Designing a minibinder for the regulator YhcF

The site on YhcF, a GntR-family DNA-binding transcriptional regulator from Clostridia, mixes oily side chains, charged groups and exposed backbone across helices, strands and loops. A binder must cover the nonpolar parts while compensating the polar groups for the water they lose.

Target sequence: MLVTIDFNSEEAIYIQLCNQIIIGIATAQIREGDNLPSVRELADNIGINMHTVNKAYGILRQEGYLKLDRRKGAVIAVEVDKYNALTELMSEMQVILAKAVCRNISKNEVYELVDKVFEQYSCQERKGGTE

Starting 69-residue minibinder: PRPGESYEEMIARADREDRPALARRFEAQGNRVGPENPRLTVEMPPAEGPSEEEWQDFLAMSREFDASQ

Predicted complex (target, then binder):
């Protein structure tokens, strides 16, 4: 899996790292049961402070994407609670879609964007779909 | 960490300090820093089971994060 850090972005590096790991799971670049490197090893590899990596791993663990395992270390483990996931998604979408409406983006244009984004993810392949 | 510095202040300082270091690493790879190329891309290293020291580090750092929440 490739990690890209935008060192000029206003977005904190730990947020960038979290988002890329989540997207890496969604695109099957890393999978359920896969190990992540140690905090020190990843920090050394990227060239960032280990506390930045630790914060990213802490957020991923808190949000249900990662667990600590004595044998494997940091392990990809996606907590499946669909009701809570849909509730959180709804809450985040309200402002995102309001901004779209303010810019005269139609409902159908939003649907086309959703389709395009899901084409980039392996969700259908992970659920046993073709292609 | 520094005396009197909160966890969040330490993370913010680390972020500020890391950015010029990443720019230097990007340049050391033969790239030029500019508005179009503000990104460093690396391959995530292969993961193996942690040594005992690495495991204790995981536990200590997990406690540090949990205490900051």
């Amino acid at each position: 899996m490739l990690v890209t850090i935008d060192f000029n972005s206003e977005e904190a590096i730990y947020i960038q790292l979290c988002n890329q790991i989540i997207i890496g799971i969604a695109t099957a670049q890393i999978r359920e049961g896969d190990n992540l490197p140690s905090v020190r090893e990843l920090a050394d590899n990227i060239g960032i402070n280990m506390h930045t990596v630790n914060k990213a791993y802490g957020i991923l663990r808190q949000e249900g994407y990662l667990k600590l395992d004595r044998r494997k270390g940091a392990v990809i483990a996606v907590e499946v609670d669909k009701y809570n996931a849909l509730t959180e998604l709804m809450s985040e979408m309200q402002v995102i879609l309001a901004k779209a409406v303010c810019r005269n983006i139609s409902k159908n244009e939003v649907y086309e964007l959703v389709d395009k984004v899901f084409e980039q993810y392996s969700c259908q392949e992970r659920k046993g779909g073709t292609e | 960490p520094r005396p009197g510095e909160s966890y969040e202040e330490m993370i913010a300082r680390a972020d500020r300090e890391d950015r010029p270091a990443l720019a230097r690493r990007f340049e050391a790879q033969g790239n030029r820093v500019g508005p179009e190329n503000p990104r460093l891309t690396v391959e995530m290293p292969p993961a193996e089971g942690p040594s005992e020291e690495e495991w204790q580090d995981f536990l200590a750092m997990s406690r540090e994060f949990d205490a900051s929440q």

All structures and outcomes here come from computation, and none from measured binding. Each round mutates the parent sequence, the best design so far, and its mutations are carried forward only if the variant ranks higher.

Q: Binder Met44, in a loop, rests against target Met1, Val3, Leu36, Pro37 and Leu42, and binder Glu52, in the second helix, pairs with target Arg70. What do Met44Ala and Glu52Gln do?

A: The ranking hardly moves. Ala44 touches only target Met1, keeping their backbone hydrogen bond, and the salt bridge disappears. Neither original side chain seems essential.

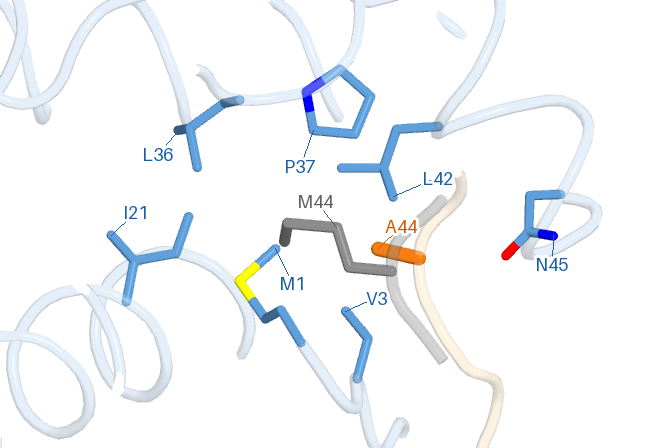
Met44Ala near target Met1, Val3 and Pro37, with the old side chain gray, the new one orange and target residues blue. The close-ups each come from a single predicted structure, whose polar contacts are dashed; some don't hold up in repeat predictions, and the text doesn't count them.

Q: In the binder's first helix, Tyr7 grazes target His51, Asn54 and Lys55, while Ile11 packs against target Tyr14, His51 and Lys55. How do Tyr7Trp and Ile11Glu fare?

A: The variant is a poorer predicted binder. Trp7 finds no steady partner, and Glu11 replaces binder Glu8 in a salt bridge to target Lys55 but leaves both rings. A carboxylate may suit this patch badly, though Trp7 could share the blame.

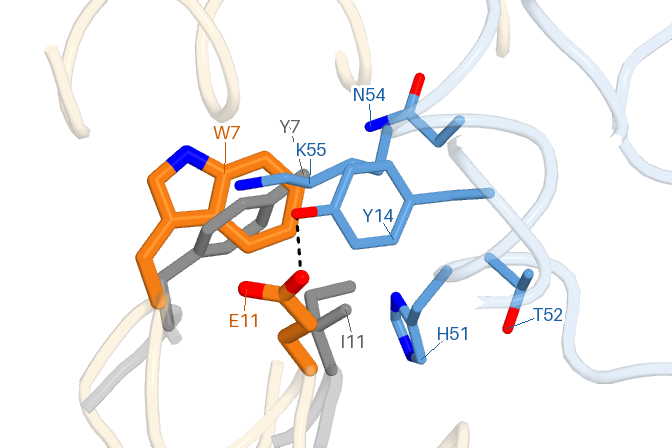
Ile11Glu and Tyr7Trp near target Tyr14, His51 and Lys55.

Q: Binder Met44 covers the nonpolar patch around target Val3, and neighbouring Pro45 meets target Pro37 and Asn45. What follows from Met44Ile and Pro45Arg?

A: Predicted binding is about the same. Ile44 keeps the backbone bond and contacts target Val3, Pro37 and Leu42, while Arg45 only brushes the surface. Isoleucine plausibly serves as a similar oily filler.

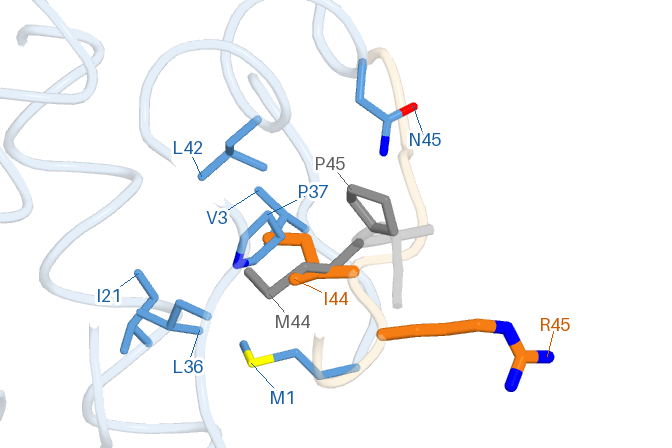
Met44Ile and Pro45Arg near target Val3, Pro37 and Leu42.

Q: Binder Arg25, in the first helix, hydrogen-bonds to the backbone of target Asn45 and Ile46. Binder Glu54, in the second, touches target Ser38 near the like-charged Glu41. Where do Arg25Asn and Glu54Leu rank?

A: They rank lower. Asn25 has no lasting contact, and Leu54 just skims target Arg40. Asparagine is probably too short to reach the backbone carbonyls, although the two mutations are not separated.

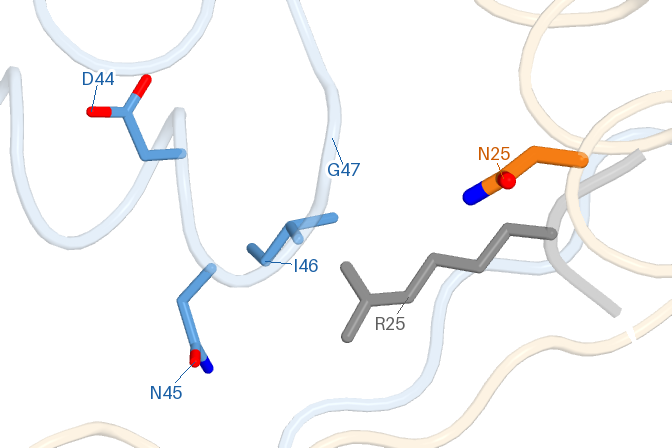
Arg25Asn near target Asn45 and Ile46.

Q: Binder Ala23, in the first helix, and Val33, in a loop, both touch target Phe7. What happens with Ala23Ile and Val33Tyr?

A: The variant ranks about level with the parent sequence. Both residues still meet target Phe7, and Tyr33 adds a hydrogen bond to target Asn8. The ring may already be covered well enough that extra bulk adds little.

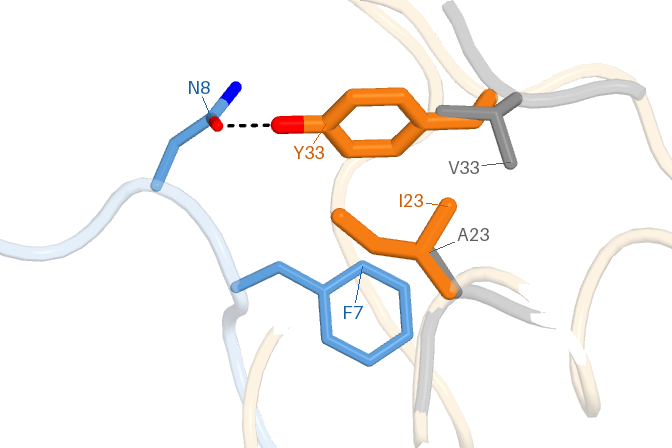
Val33Tyr and Ala23Ile near target Phe7 and Asn8.

Q: Binder Ala14, in the first helix, lies against target Asn49. Binder Pro38, just before the strand, shares a backbone hydrogen bond with target Phe7 and touches Asn8. What do Ala14Ser and Pro38Ser give?

A: They give a better predicted binder, which becomes the parent sequence. Both serines keep the earlier contacts, and Ser38 also packs against target Phe7 and hydrogen-bonds to Asp6. A small hydroxyl beside that carboxylate is a likely reason, but Ser14 may contribute.

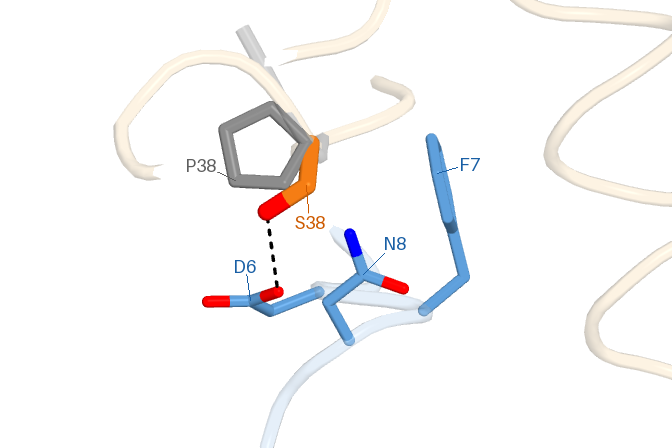
Pro38Ser near target Asp6, Phe7 and Asn8.

Q: Binder Asp15, in the first helix, hydrogen-bonds to the backbone of target Ile13, and binder Met44 now contacts target Met1, Val3 and Pro37. How do Asp15Met and Met44Asp fare?

A: This variant ranks far lower. It cannot be placed reliably on the target, so its contacts are unknown. Since alanine and isoleucine are tolerated at 44, charge in an oily patch is one suspect, and removal of the hydrogen-bonding group at 15 is another.

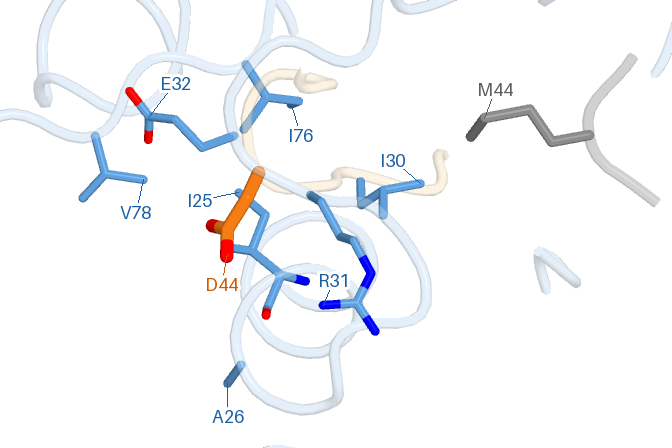
Met44Asp, with the variant laid onto the earlier design's pose, shown with target Ile25, Ile30 and Glu32.

Q: In the binder's strand, Val42 pairs with the backbone of target Val3 and touches Ile46. Binder Gly49, in a loop, grazes target Asn35, Arg71 and Lys72. What do Val42Ile and Gly49Glu do?

A: They leave the rank essentially unchanged. Ile42 reproduces valine's contacts, and Glu49 forms a salt bridge with target Arg71. Competition from water may leave that pair worth little.

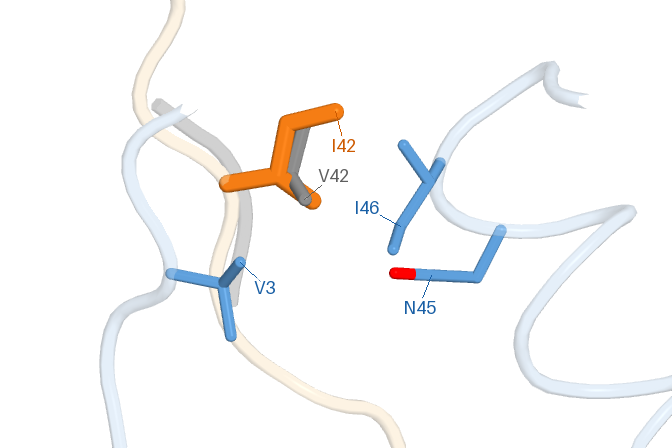
Val42Ile near target Val3 and Ile46.

Q: Binder Ile11 sits against target Tyr14, His51 and Lys55, and binder Asp66, in the second helix, pairs with target Arg61. Where do Ile11Tyr and Asp66Glu rank?

A: They roughly tie with the parent sequence. Tyr11 keeps target His51 and Lys55 but not Tyr14, and Glu66 loses the salt bridge. The mutations could each be neutral, or they could cancel.

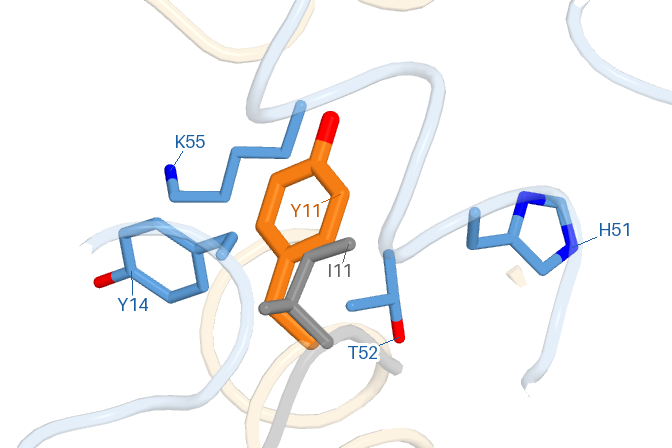
Ile11Tyr near target Tyr14, His51 and Lys55.

Q: In the binder's second helix, Trp55 lies across target Leu68, Asp69 and Arg70, while Ser62 scarcely reaches target Asn54, Arg61 and Leu68. What follows from Trp55Thr and Ser62Trp?

A: A poorer predicted binder results. Thr55 only brushes target Arg70, whose salt bridge with binder Glu52 is lost, and Trp62 contacts target Leu68. The new ring apparently cannot replace the broad cover at 55, or is itself a poor fit.

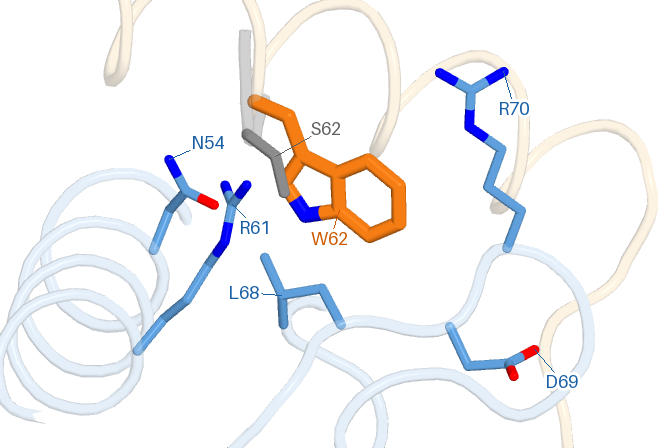
Ser62Trp near target Arg61 and Leu68.

Q: Binder Ile11 still meets target Tyr14, His51 and Lys55, and binder Ser62 has only glancing contacts around target Arg61. What do Ile11Tyr and Ser62Val give?

A: The pair ranks higher, and both enter the parent sequence. Tyr11 rests on target His51 and Lys55, Val62 packs against target Arg61, and binder Met61 gains target Tyr57. Valine may suit arginine's nonpolar stem. The earlier tie with Tyr11 points toward Val62, but that round also changes position 66, so the credit is uncertain.

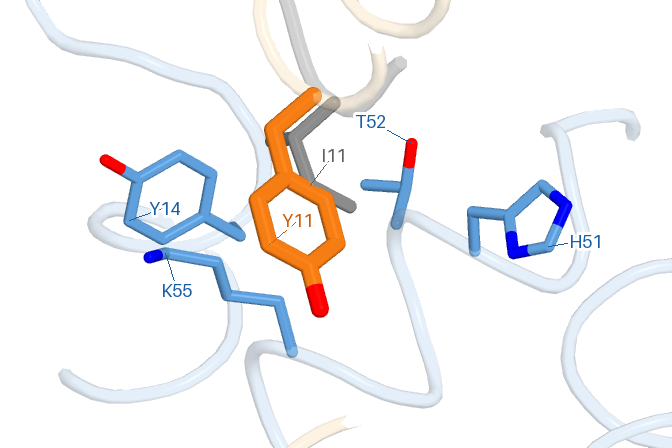
Ile11Tyr beside target Tyr14, His51 and Lys55.

Q: Binder Leu22, in the first helix, nestles among target Ile5, Phe7, Ile46 and Ile48, and strand residue Glu43 touches target Leu2. What happens with Leu22Met and Glu43Thr?

A: Little changes in predicted binding. Met22 reaches the same cluster, probably because it is flexible and similarly oily, while Thr43 makes only faint contact.

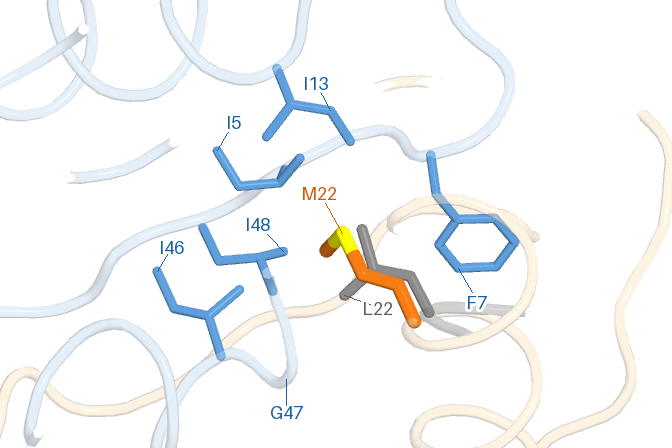
Leu22Met near target Ile5, Phe7, Ile46 and Ile48.

Q: In the binder's second helix, Met61 contacts target Asn54, Tyr57 and Leu68, and Glu64 hydrogen-bonds to target His51 and Asn54. How do Met61Arg and Glu64Phe fare?

A: The design ranks lower. Arg61 meets target Val39 and Asn54 but brings its charge near target Arg40, and Phe64 touches target His51 without the hydrogen bonds. Repulsion, lost polar pairing or both could be responsible.

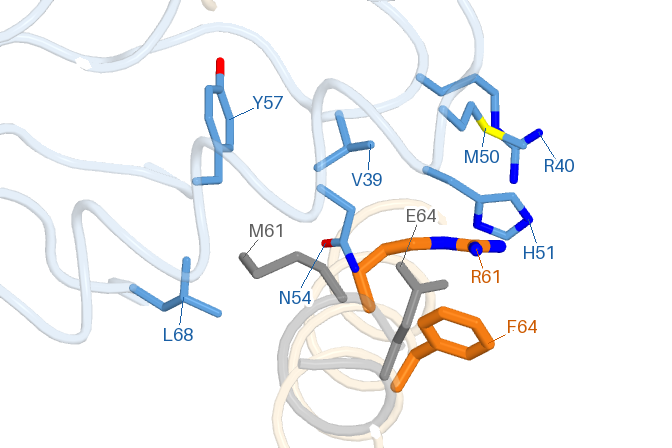
Met61Arg and Glu64Phe near target Arg40, His51 and Asn54.

Q: Binder Tyr11 lies on target His51 and Lys55, and binder Ser38 engages target Asp6, Phe7 and Asn8. What do Tyr11Ile and Ser38Thr do?

A: They make a poorer predicted binder. Ile11 regains target Tyr14 and Thr38 keeps all of serine's interactions, so the local contacts do not explain the drop.

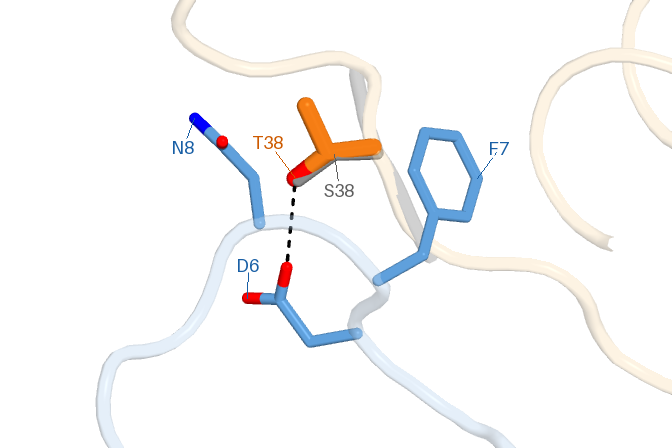
Ser38Thr near target Asp6, Phe7 and Asn8.

Q: Binder Ser38 hydrogen-bonds to target Asp6 and Phe7, and binder Trp55 covers target Leu68, Asp69 and Arg70. Where do Ser38Tyr and Trp55Asp rank?

A: They rank far lower. Tyr38 keeps the backbone bond but loses the one to target Asp6, and Asp55 hardly reaches target Arg70. Both rounds that remove Trp55 suffer, suggesting that its ring matters, though each includes another mutation.

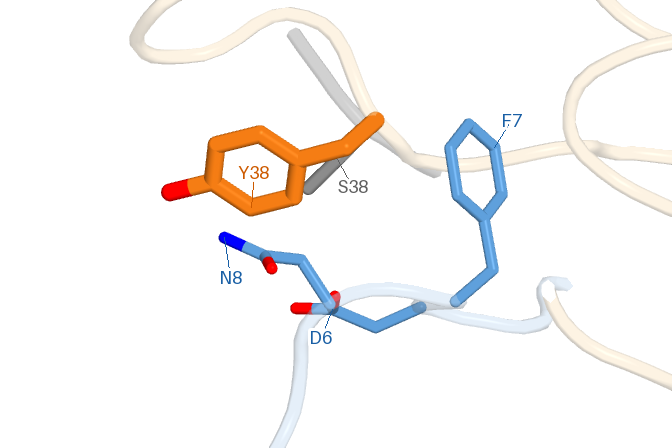
Ser38Tyr near target Asp6, Phe7 and Asn8.

Q: Binder Asp18, in the first helix, touches target Ile48 and hydrogen-bonds to target Thr52 and the Asn49 backbone. Binder Phe65, in the second, lies on target Gly58, Ile59 and Gln62. What follows from Asp18Ser and Phe65Tyr?

A: The rank is about the same. Ser18 gives up only the Thr52 bond, which seems dispensable, and Tyr65 covers the same surface with a similar ring.

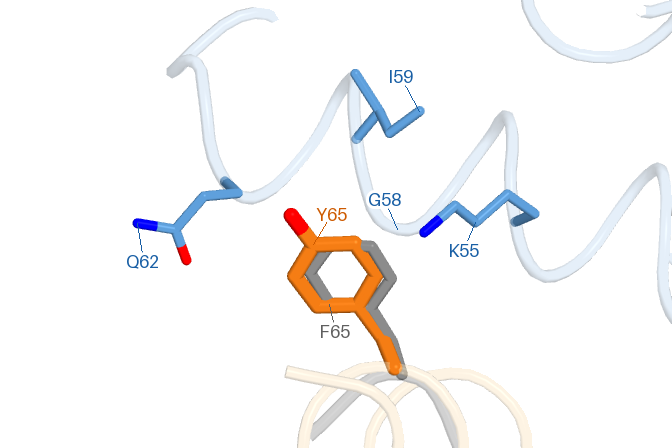
Phe65Tyr near target Gly58, Ile59 and Gln62.

The best design overall carries Ile11Tyr, Ala14Ser, Pro38Ser and Ser62Val. It is a far better predicted binder than the start, with a confidently modelled interface.

Final sequence: PRPGESYEEMYARSDREDRPALARRFEAQGNRVGPENSRLTVEMPPAEGPSEEEWQDFLAMVREFDASQ

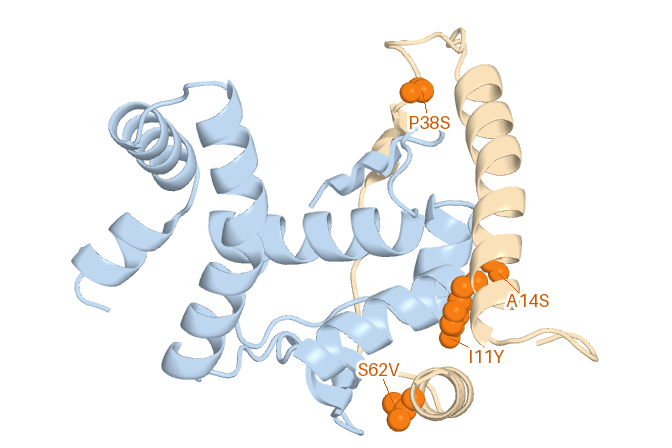
The final complex, with the target pale blue, the binder pale orange and side chains that differ from the start as orange spheres.

The predictions favor a binder whose residues 38 to 44 pair with the backbone of the target's amino-terminal segment, with nonpolar side chains at binder positions 22, 23 and 26 around target Phe7. They favor aromatic cover from binder Trp55, Phe58 and position 65, although Phe58 is never mutated, and uncharged packing from Tyr11, Met61 and Val62. The preferred polar groups have definite partners: binder Ser38 with target Asp6, binder Asp15, Arg19 and Arg25 with target backbone, and binder Glu64 with target His51 and Asn54.

Because the mutations come in pairs, advice on single positions remains an inference. The predictions disfavor acids at binder positions 11 and 44, positive charge at 61 near target Arg40, residues larger than serine at 38, and small residues in place of Trp55.